# A two-helix minibinder against a GYD domain-containing protein

Let's begin with a phenylalanine. It sits on a strand near the start of our target, a GYD domain-containing protein from the Terrabacteria group, in a site where strands meet helices. Facing that site was a 68-residue minibinder.

Here is the target: MPIFMTQFAYTVEGWKSLTRNPEDRSVPLRALIDKLGGKLLNIYYSFGDYDGVVIMEAPDAQTVVTALLAIVNAGHVSSLKTSQLFTTQEGMEAMAKANKIVYPAPKG

And here is the starting binder: NSSSSEEDEEYIQELLEMMQAGMSELQELQEEAEEEGNELLAYRYQAAKLRVVDYILNEIIRFKEERQ

Computed backbone of the complex, before any changes:
Amino acid sequence: MPIFMTQFAYTVEGWKSLTRNPEDRSVPLRALIDKLGGKLLNIYYSFGDYDGVVIMEAPDAQTVVTALLAIVNAGHVSSLKTSQLFTTQEGMEAMAKANKIVYPAPKG
Amino acid sequence: NSSSSEEDEEYIQELLEMMQAGMSELQELQEEAEEEGNELLAYRYQAAKLRVVDYILNEIIRFKEERQ
């Protein structure tokens, strides 16, 4: 099943709520993703341009969009960025196929 | 303002429709590239779908923050 990574940032209000009453956000997130036919692999907080990263399996991009829209509608996230991840083996296979492509020079 | 709220929901709906249309067009291009055996081009179209998703979702977030 394809793997996706979403980096997220909380709103100021989201941070205020969580610092007043900390909660394990992986619990509701896992429930959401499971309901949609995906699987939460990991979630981490981060220091940087984003406040955390979610790594999930989902059958397609539309499933990921549905999960992300539910999160946007909840109103505690200020930004999102999603990438699809590939294993190093999958990357090697793609690189090998690219190396077989021939581009013919103009003959004149 | 219920009138303003209806206009805001219409704008968000238009953004979602744009996202779906862009994703569908890119999906067709991806399938054509796959049929031709051009796997790298197919990967580029798949990445472009996620860029469309990012653009639209962040615009929805920005729009909602401005309306608070």
């Amino acid at each position: 099943m394809p793997i996706f990574m979403t980096q997220f940032a909380y709103t100021v209000e989201g941070w205020k709520s969580l610092t007043r009453n900390p909660e394990d956000r992986s619990v509701p997130l896992r429930a959401l993703i499971d309901k949609l036919g995906g699987k939460l692999l990991n979630i981490y907080y981060s220091f940087g341009d984003y406040d955390g990263v979610v790594i999930m399996e989902a059958p397609d991009a539309q499933t990921v969009v549905t999960a992300l829209l539910a999160i946007v509608n909840a109103g505690h996230v200020s930004s999102l960025k999603t990438s699809q991840l590939f294993t190093t083996q999958e990357g090697m296979e793609a690189m090998a196929k690219a190396n077989k492509i021939v581009y013919p020079a103009p003959k004149g | 303002n219920s009138s303003s709220s209806e206009e805001d929901e219409e704008y968000i709906q238009e953004l979602l429709e744009m996202m779906q249309a862009g994703m569908s067009e890119l999906q067709e291009l991806q399938e054509e590239a796959e049929e031709e055996g051009n796997e790298l081009l197919a990967y580029r179209y798949q990445a472009a779908k996620l860029r469309v998703v990012d653009y639209i979702l962040n615009e929805i977030i920005r729009f909602k923050e401005e309306r608070q």

That phenylalanine is the target's F4. The binder's second helix ran past it and along the strand from S78 to Q84, while its first helix lay against the target helix carrying V65 and L69. Every structure and verdict here came from computation, not from an assay. Each candidate was built on the running best and compared with it. Mutated residues always belong to the binder, and the partners they touch belong to the target.

## The first helix and the strand edge

We start with M19->Q, in the first helix, where the methionine rested against V65. This candidate was expected to be a weaker binder, and we kept the starting design. It could not be placed reliably on the target, but a polar amide is plausibly a poor neighbor for a valine's greasy side chain.

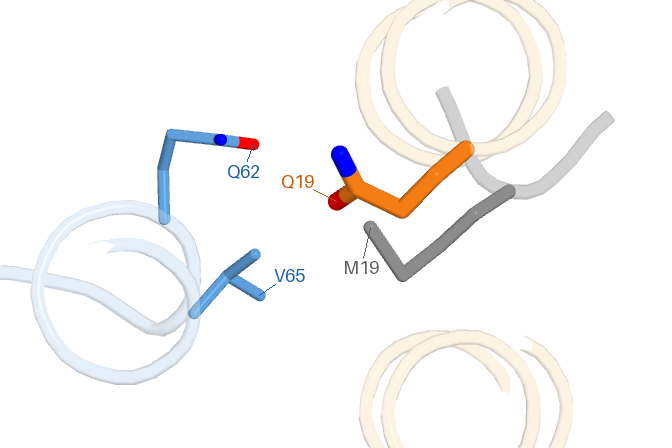
M19->Q is shown near the target's Q62 and V65, with the old side chain in gray, the new one in orange and target residues in blue. Here and below, any dashes link polar atoms that lie close in one sampled model; the discussion ignores those that don't recur across predictions.

Over on the second helix came D54->N. The aspartate lay against K81 and hydrogen-bonded to the backbone of T82. The mutation was predicted to impair binding and was dropped. Asparagine kept both interactions and added contact with T82, so the contacts don't explain the loss. A negative charge beside the lysine may have been helping in this design.

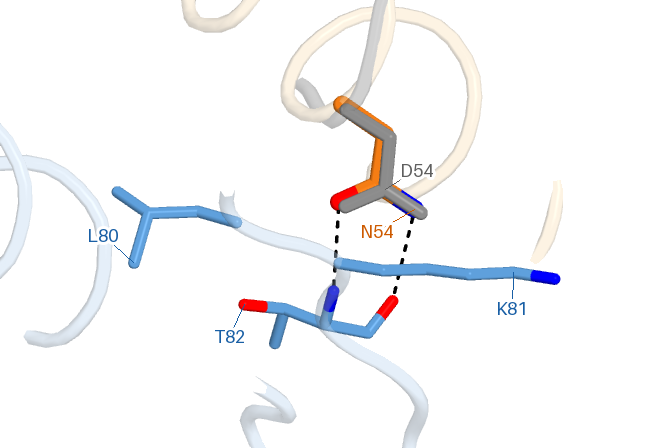
D54->N is shown with the target's L80, K81 and T82.

What about D54->K, replacing that same partner of K81 and T82 with a positive charge? It was predicted to bind far worse, and no dependable arrangement of the complex emerged. Lysine would probably repel K81, and it cannot accept a hydrogen bond as aspartate and asparagine can.

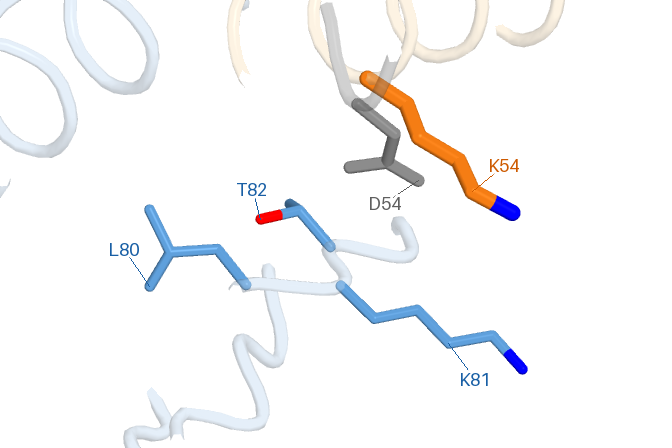
D54->K is shown beside L80, K81 and T82 of the target.

## The flanks of the site

Next was Q20->E + Y43->L. Q20, in the first helix, hydrogen-bonded to Q62, and Y43, in the second, covered F86 and A94. Predicted binding was about the same, so the starting design stayed. The glutamate found no lasting partner, and the leucine touched only F86. Apparently the bond to Q62 was dispensable, and a smaller hydrophobic group could stand in for the ring.

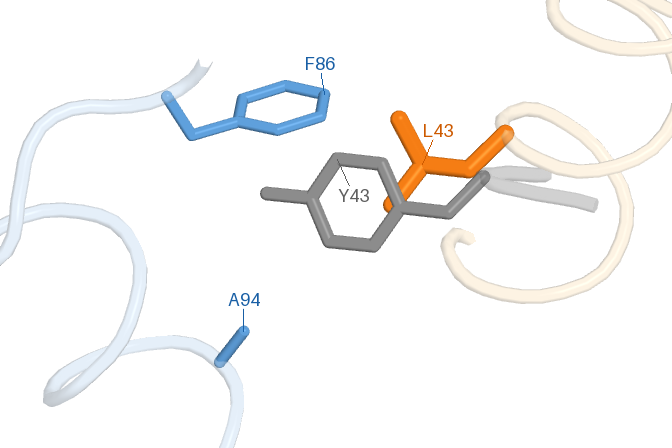
Y43->L is shown with the target's F86 and A94.

M23->E + E39->Y also changed both helices. M23 sat against A61 and V65, while E39 formed a salt bridge with K97. The result was expected to be a much weaker binder and was set aside. Its position on the target was uncertain. Putting a charge against a nonpolar patch could have done that, as could removing the salt bridge, and we cannot separate the two.

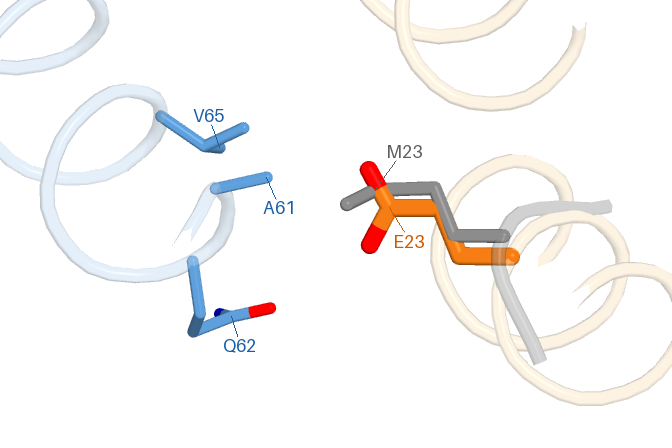
M23->E is shown near A61, Q62 and V65 of the target.

## Around F4 and Q84

That brings us back to the phenylalanine, with L50->W. The leucine, midway along the second helix, touched F4, S83 and Q84. This mutation was predicted to improve binding, and the candidate became the running best.

Tryptophan stayed with F4, left S83 and Q84, and reached A61, V64, V65 and T82. Its broad double ring thus spanned the target's strands and helix, probably filling a largely nonpolar hollow that leucine could not. Elsewhere, L40 picked up M95, while M19 lost V65 and I61 lost S79.

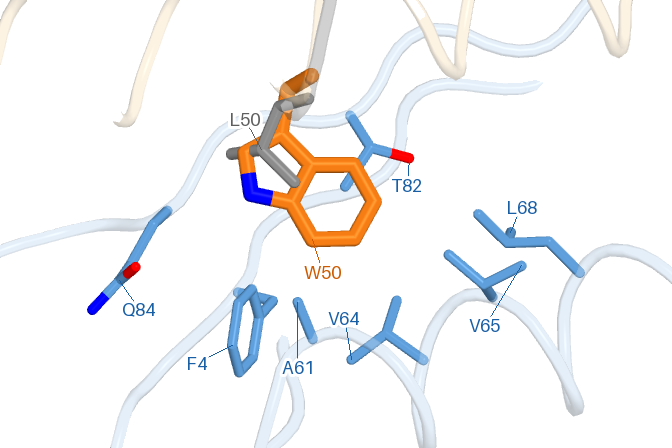
L50->W is shown among the target's F4, A61, V64, V65, L68, T82 and Q84.

With W50 in place, we come to Q46->N + R51->D, on either side of it. Q46 lay against Q84 and hydrogen-bonded to it, and R51 at this stage bonded to the backbone of T82. The pair was predicted to bind better, so both mutations joined W50 in the running best.

The shorter asparagine preserved the interactions with Q84, while the aspartate made no persistent contact. Notice that a hydrogen bond disappeared, so the contacts alone don't account for the gain. Perhaps the shorter amide fitted better, or removing a positive charge near K81 helped. Neither mutation was tried alone.

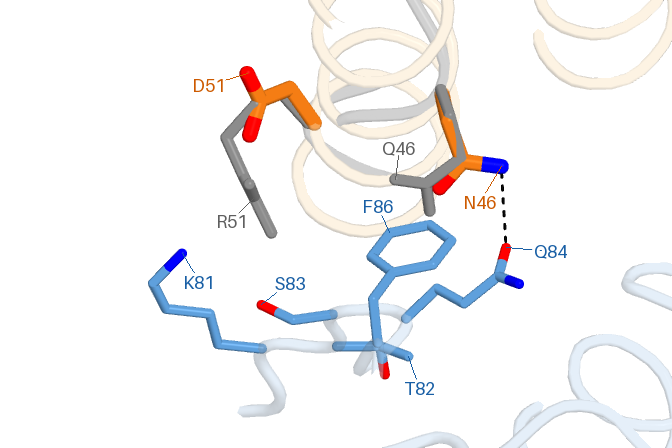
Q46->N + R51->D is shown along the target's K81, T82, S83, Q84 and F86.

## Along the helices and the strand

Now take L16->I + K64->E, toward the binder's two ends. L16 touched L69, and K64 by then only grazed N73. Binding was predicted to be essentially unchanged, and neither mutation was kept. Isoleucine still met L69, the glutamate had no regular partner, and M19 regained V65. One hydrophobic side chain seems to have served as well as the other, and the lysine had little to lose.

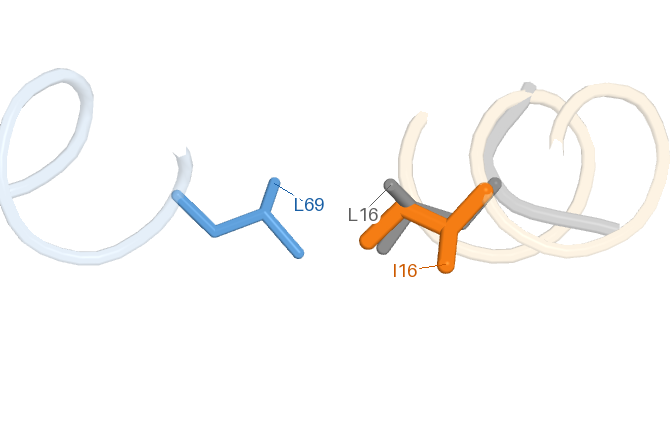
L16->I is shown next to the target's L69.

N46->L + I61->H altered two points on the second helix: the amide bonded to Q84, and the isoleucine nestled against V72, S78 and L80. This candidate was predicted to bind much worse and went no further.

Leucine touched Q84 and F86 but could not hydrogen-bond. Histidine kept S78 and bonded to the backbone of V77, yet lost V72 and L80. Meanwhile K64 gained a bond to N73, and Q20 lost its bond to Q62. The new bonds likely failed to repay the lost nonpolar contact, the lost bond to Q84, or both.

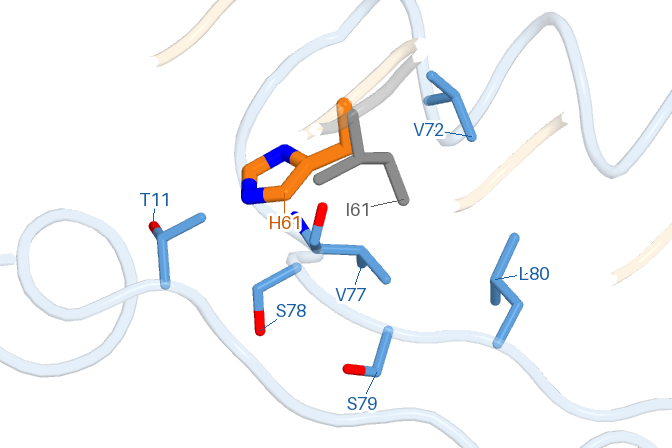
I61->H is shown with the target's T11, V72, V77, S78, S79 and L80.

D54->N then came up again, now alongside N46, W50 and D51. The aspartate still touched K81 and bonded to the T82 backbone. This time, predicted binding hardly moved, and D54 stayed. Asparagine made the same contacts as on its first outing, so they don't explain the different outcome. The improved surroundings may have made the charge less important.

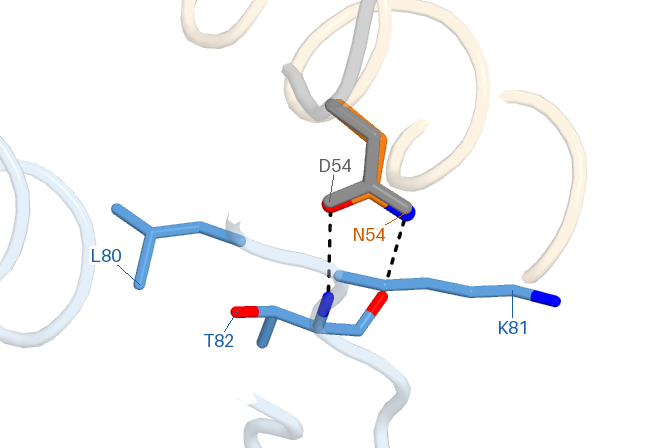
D54->N is shown against the target's L80, K81 and T82.

At the start of the second helix, we have E39->D + L40->M. E39 touched A94 and formed its salt bridge with K97, and L40 lay against A94 and A98. The candidate was expected to be neither a stronger nor a weaker binder, and was not adopted. Aspartate kept the glutamate's interactions, and methionine traded A98 for M95. Preserving one charge and one hydrophobic side chain was apparently enough.

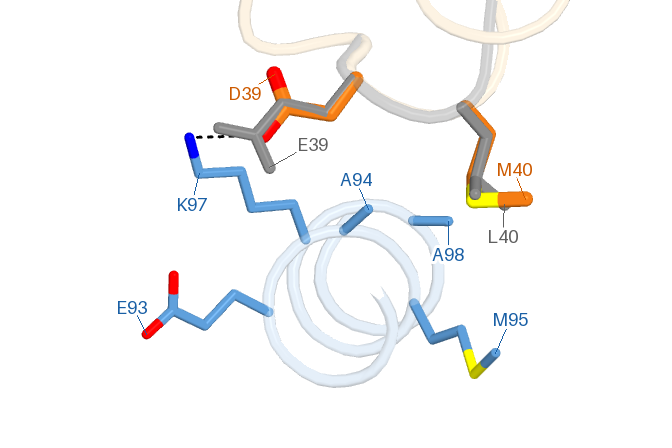
E39->D + L40->M is shown with the target's E93, A94, M95, K97 and A98.

## The center of the site and its rim

W50->Y exchanged one aromatic for another at the position touching F4, A61, V64, V65 and T82. It was predicted to impair binding, so tryptophan remained. Tyrosine held F4, A61 and T82 but missed both valines. N46 also lost its close fit against Q84, though K64 gained a bond to N73. A single ring was probably too small to span the hollow.

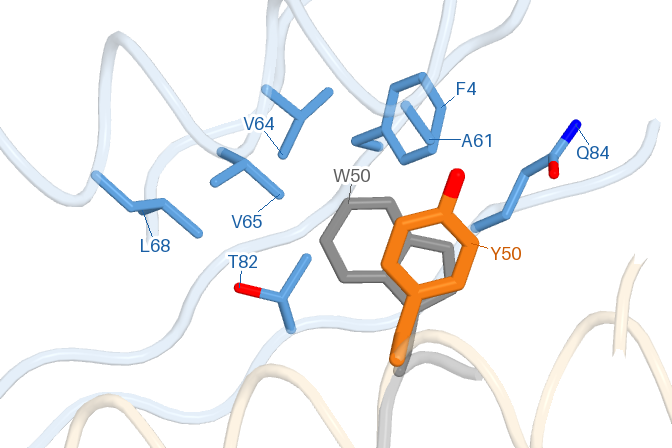
W50->Y is shown among the target's F4, A61, V64, V65, L68, T82 and Q84.

A turn away, N46->D put a charge on the residue that touched Q84 and hydrogen-bonded to it. This was expected to give a weaker binder, and we kept N46. Aspartate still touched Q84, but the bond was gone. Glutamine and asparagine can both donate a hydrogen bond, whereas aspartate and leucine cannot, which suggests that Q84 wanted a donor.

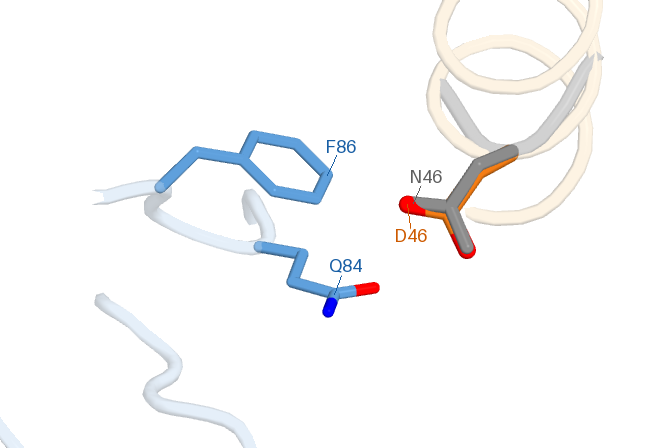
N46->D is shown beside the target's Q84 and F86.

Consider L16->A + I60->M. L16 met L69 from the first helix, and I60 just brushed V72 from the second. No real change in binding was predicted, and the running best stood. Alanine lost touch with the target, but methionine reached L69, and M19 returned to V65. Either L16 contributed little, or these contacts made up for it.

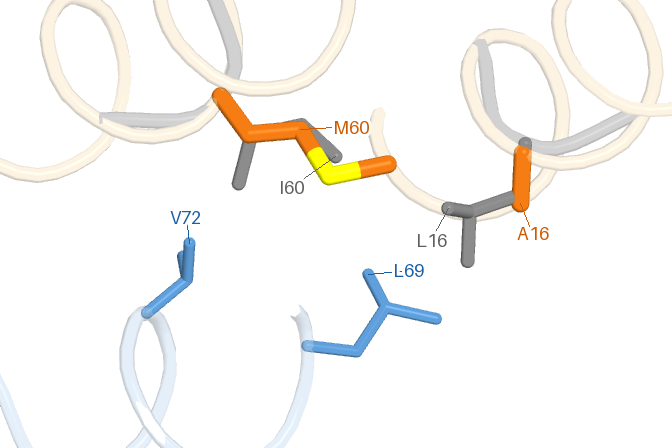
L16->A + I60->M is shown with the target's L69 and V72.

G37->Y lay in the loop between the binder's helices, where the glycine only skimmed K97. It was predicted to impair binding severely and was discarded. Tyrosine made just glancing contact with K97 and I101, while N46 loosened against Q84 and K64 bonded to N73. Those shifts hardly explain so large a loss. Glycine can adopt backbone angles that strain other residues, and the turn may have needed that freedom.

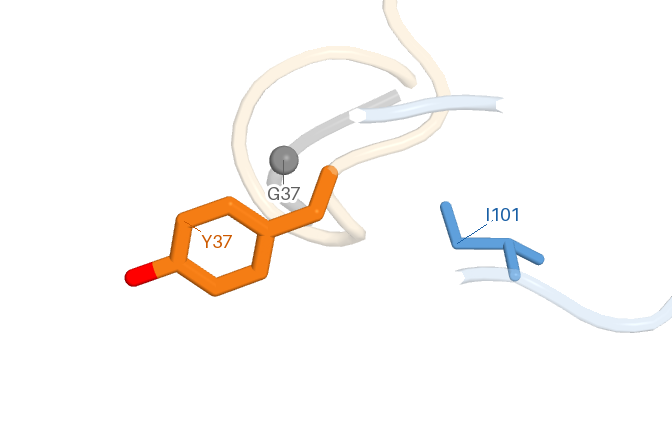
G37->Y is shown near the target's I101.

W50->I + D54->L placed aliphatic side chains at two central positions. Tryptophan had spanned F4, A61, V64, V65 and T82, and aspartate had engaged K81 and the T82 backbone. The candidate was expected to be a far weaker binder, and no trustworthy complex was obtained. Isoleucine presumably underfilled the hollow, and leucine could not bond to the strand, though we cannot divide the blame.

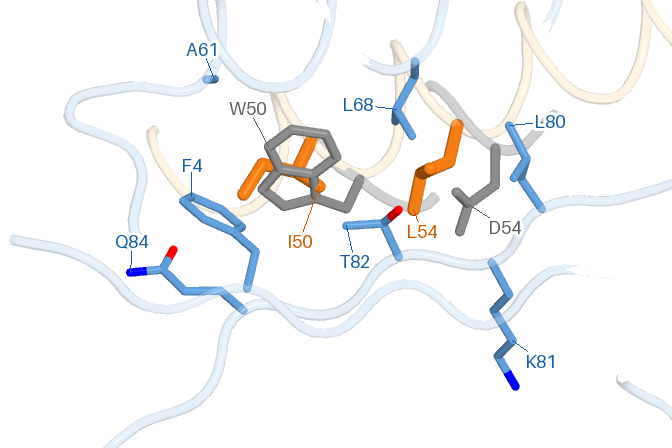
W50->I + D54->L is shown with the target's F4, A61, L68, L80, K81, T82 and Q84.

## What this target wants

The overall best carried Q46->N + L50->W + R51->D. It was predicted to bind far better than the starting design, with a confidently modelled interface.

Here is its sequence: NSSSSEEDEEYIQELLEMMQAGMSELQELQEEAEEEGNELLAYRYNAAKWDVVDYILNEIIRFKEERQ

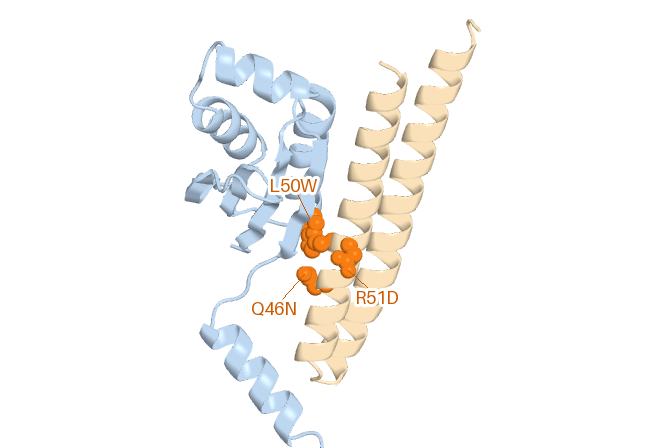
The whole final complex is shown with the target in pale blue, the binder in pale orange and the side chains that differ from the start as orange spheres.

So what should you take away? The predictions favored a large aromatic at binder position 50, with tryptophan reaching from the target's F4 to V64 and V65. Around it, they favored polar partners for the strand: an amide at 46 for Q84, and aspartate at 54 for K81 and the T82 backbone, with asparagine tolerated there in the improved design. Aspartate at 51 was carried along, though its own contribution is unknown.

Evidence from paired mutations was less direct, but pointed to hydrophobic side chains at 23 and 61 and an acid at 39, facing K97. V53 and L57 supplied further nonpolar contact, and N58 bonded to the L80 backbone, but none of these was varied. Positions 16, 20, 40, 43, 60 and 64 appeared forgiving of the substitutions tried.

The predictions argued against a smaller side chain at 50, a positive charge at 54, an acid at 46, tyrosine in place of the loop glycine at 37 and, in the starting design at least, a polar residue at 19.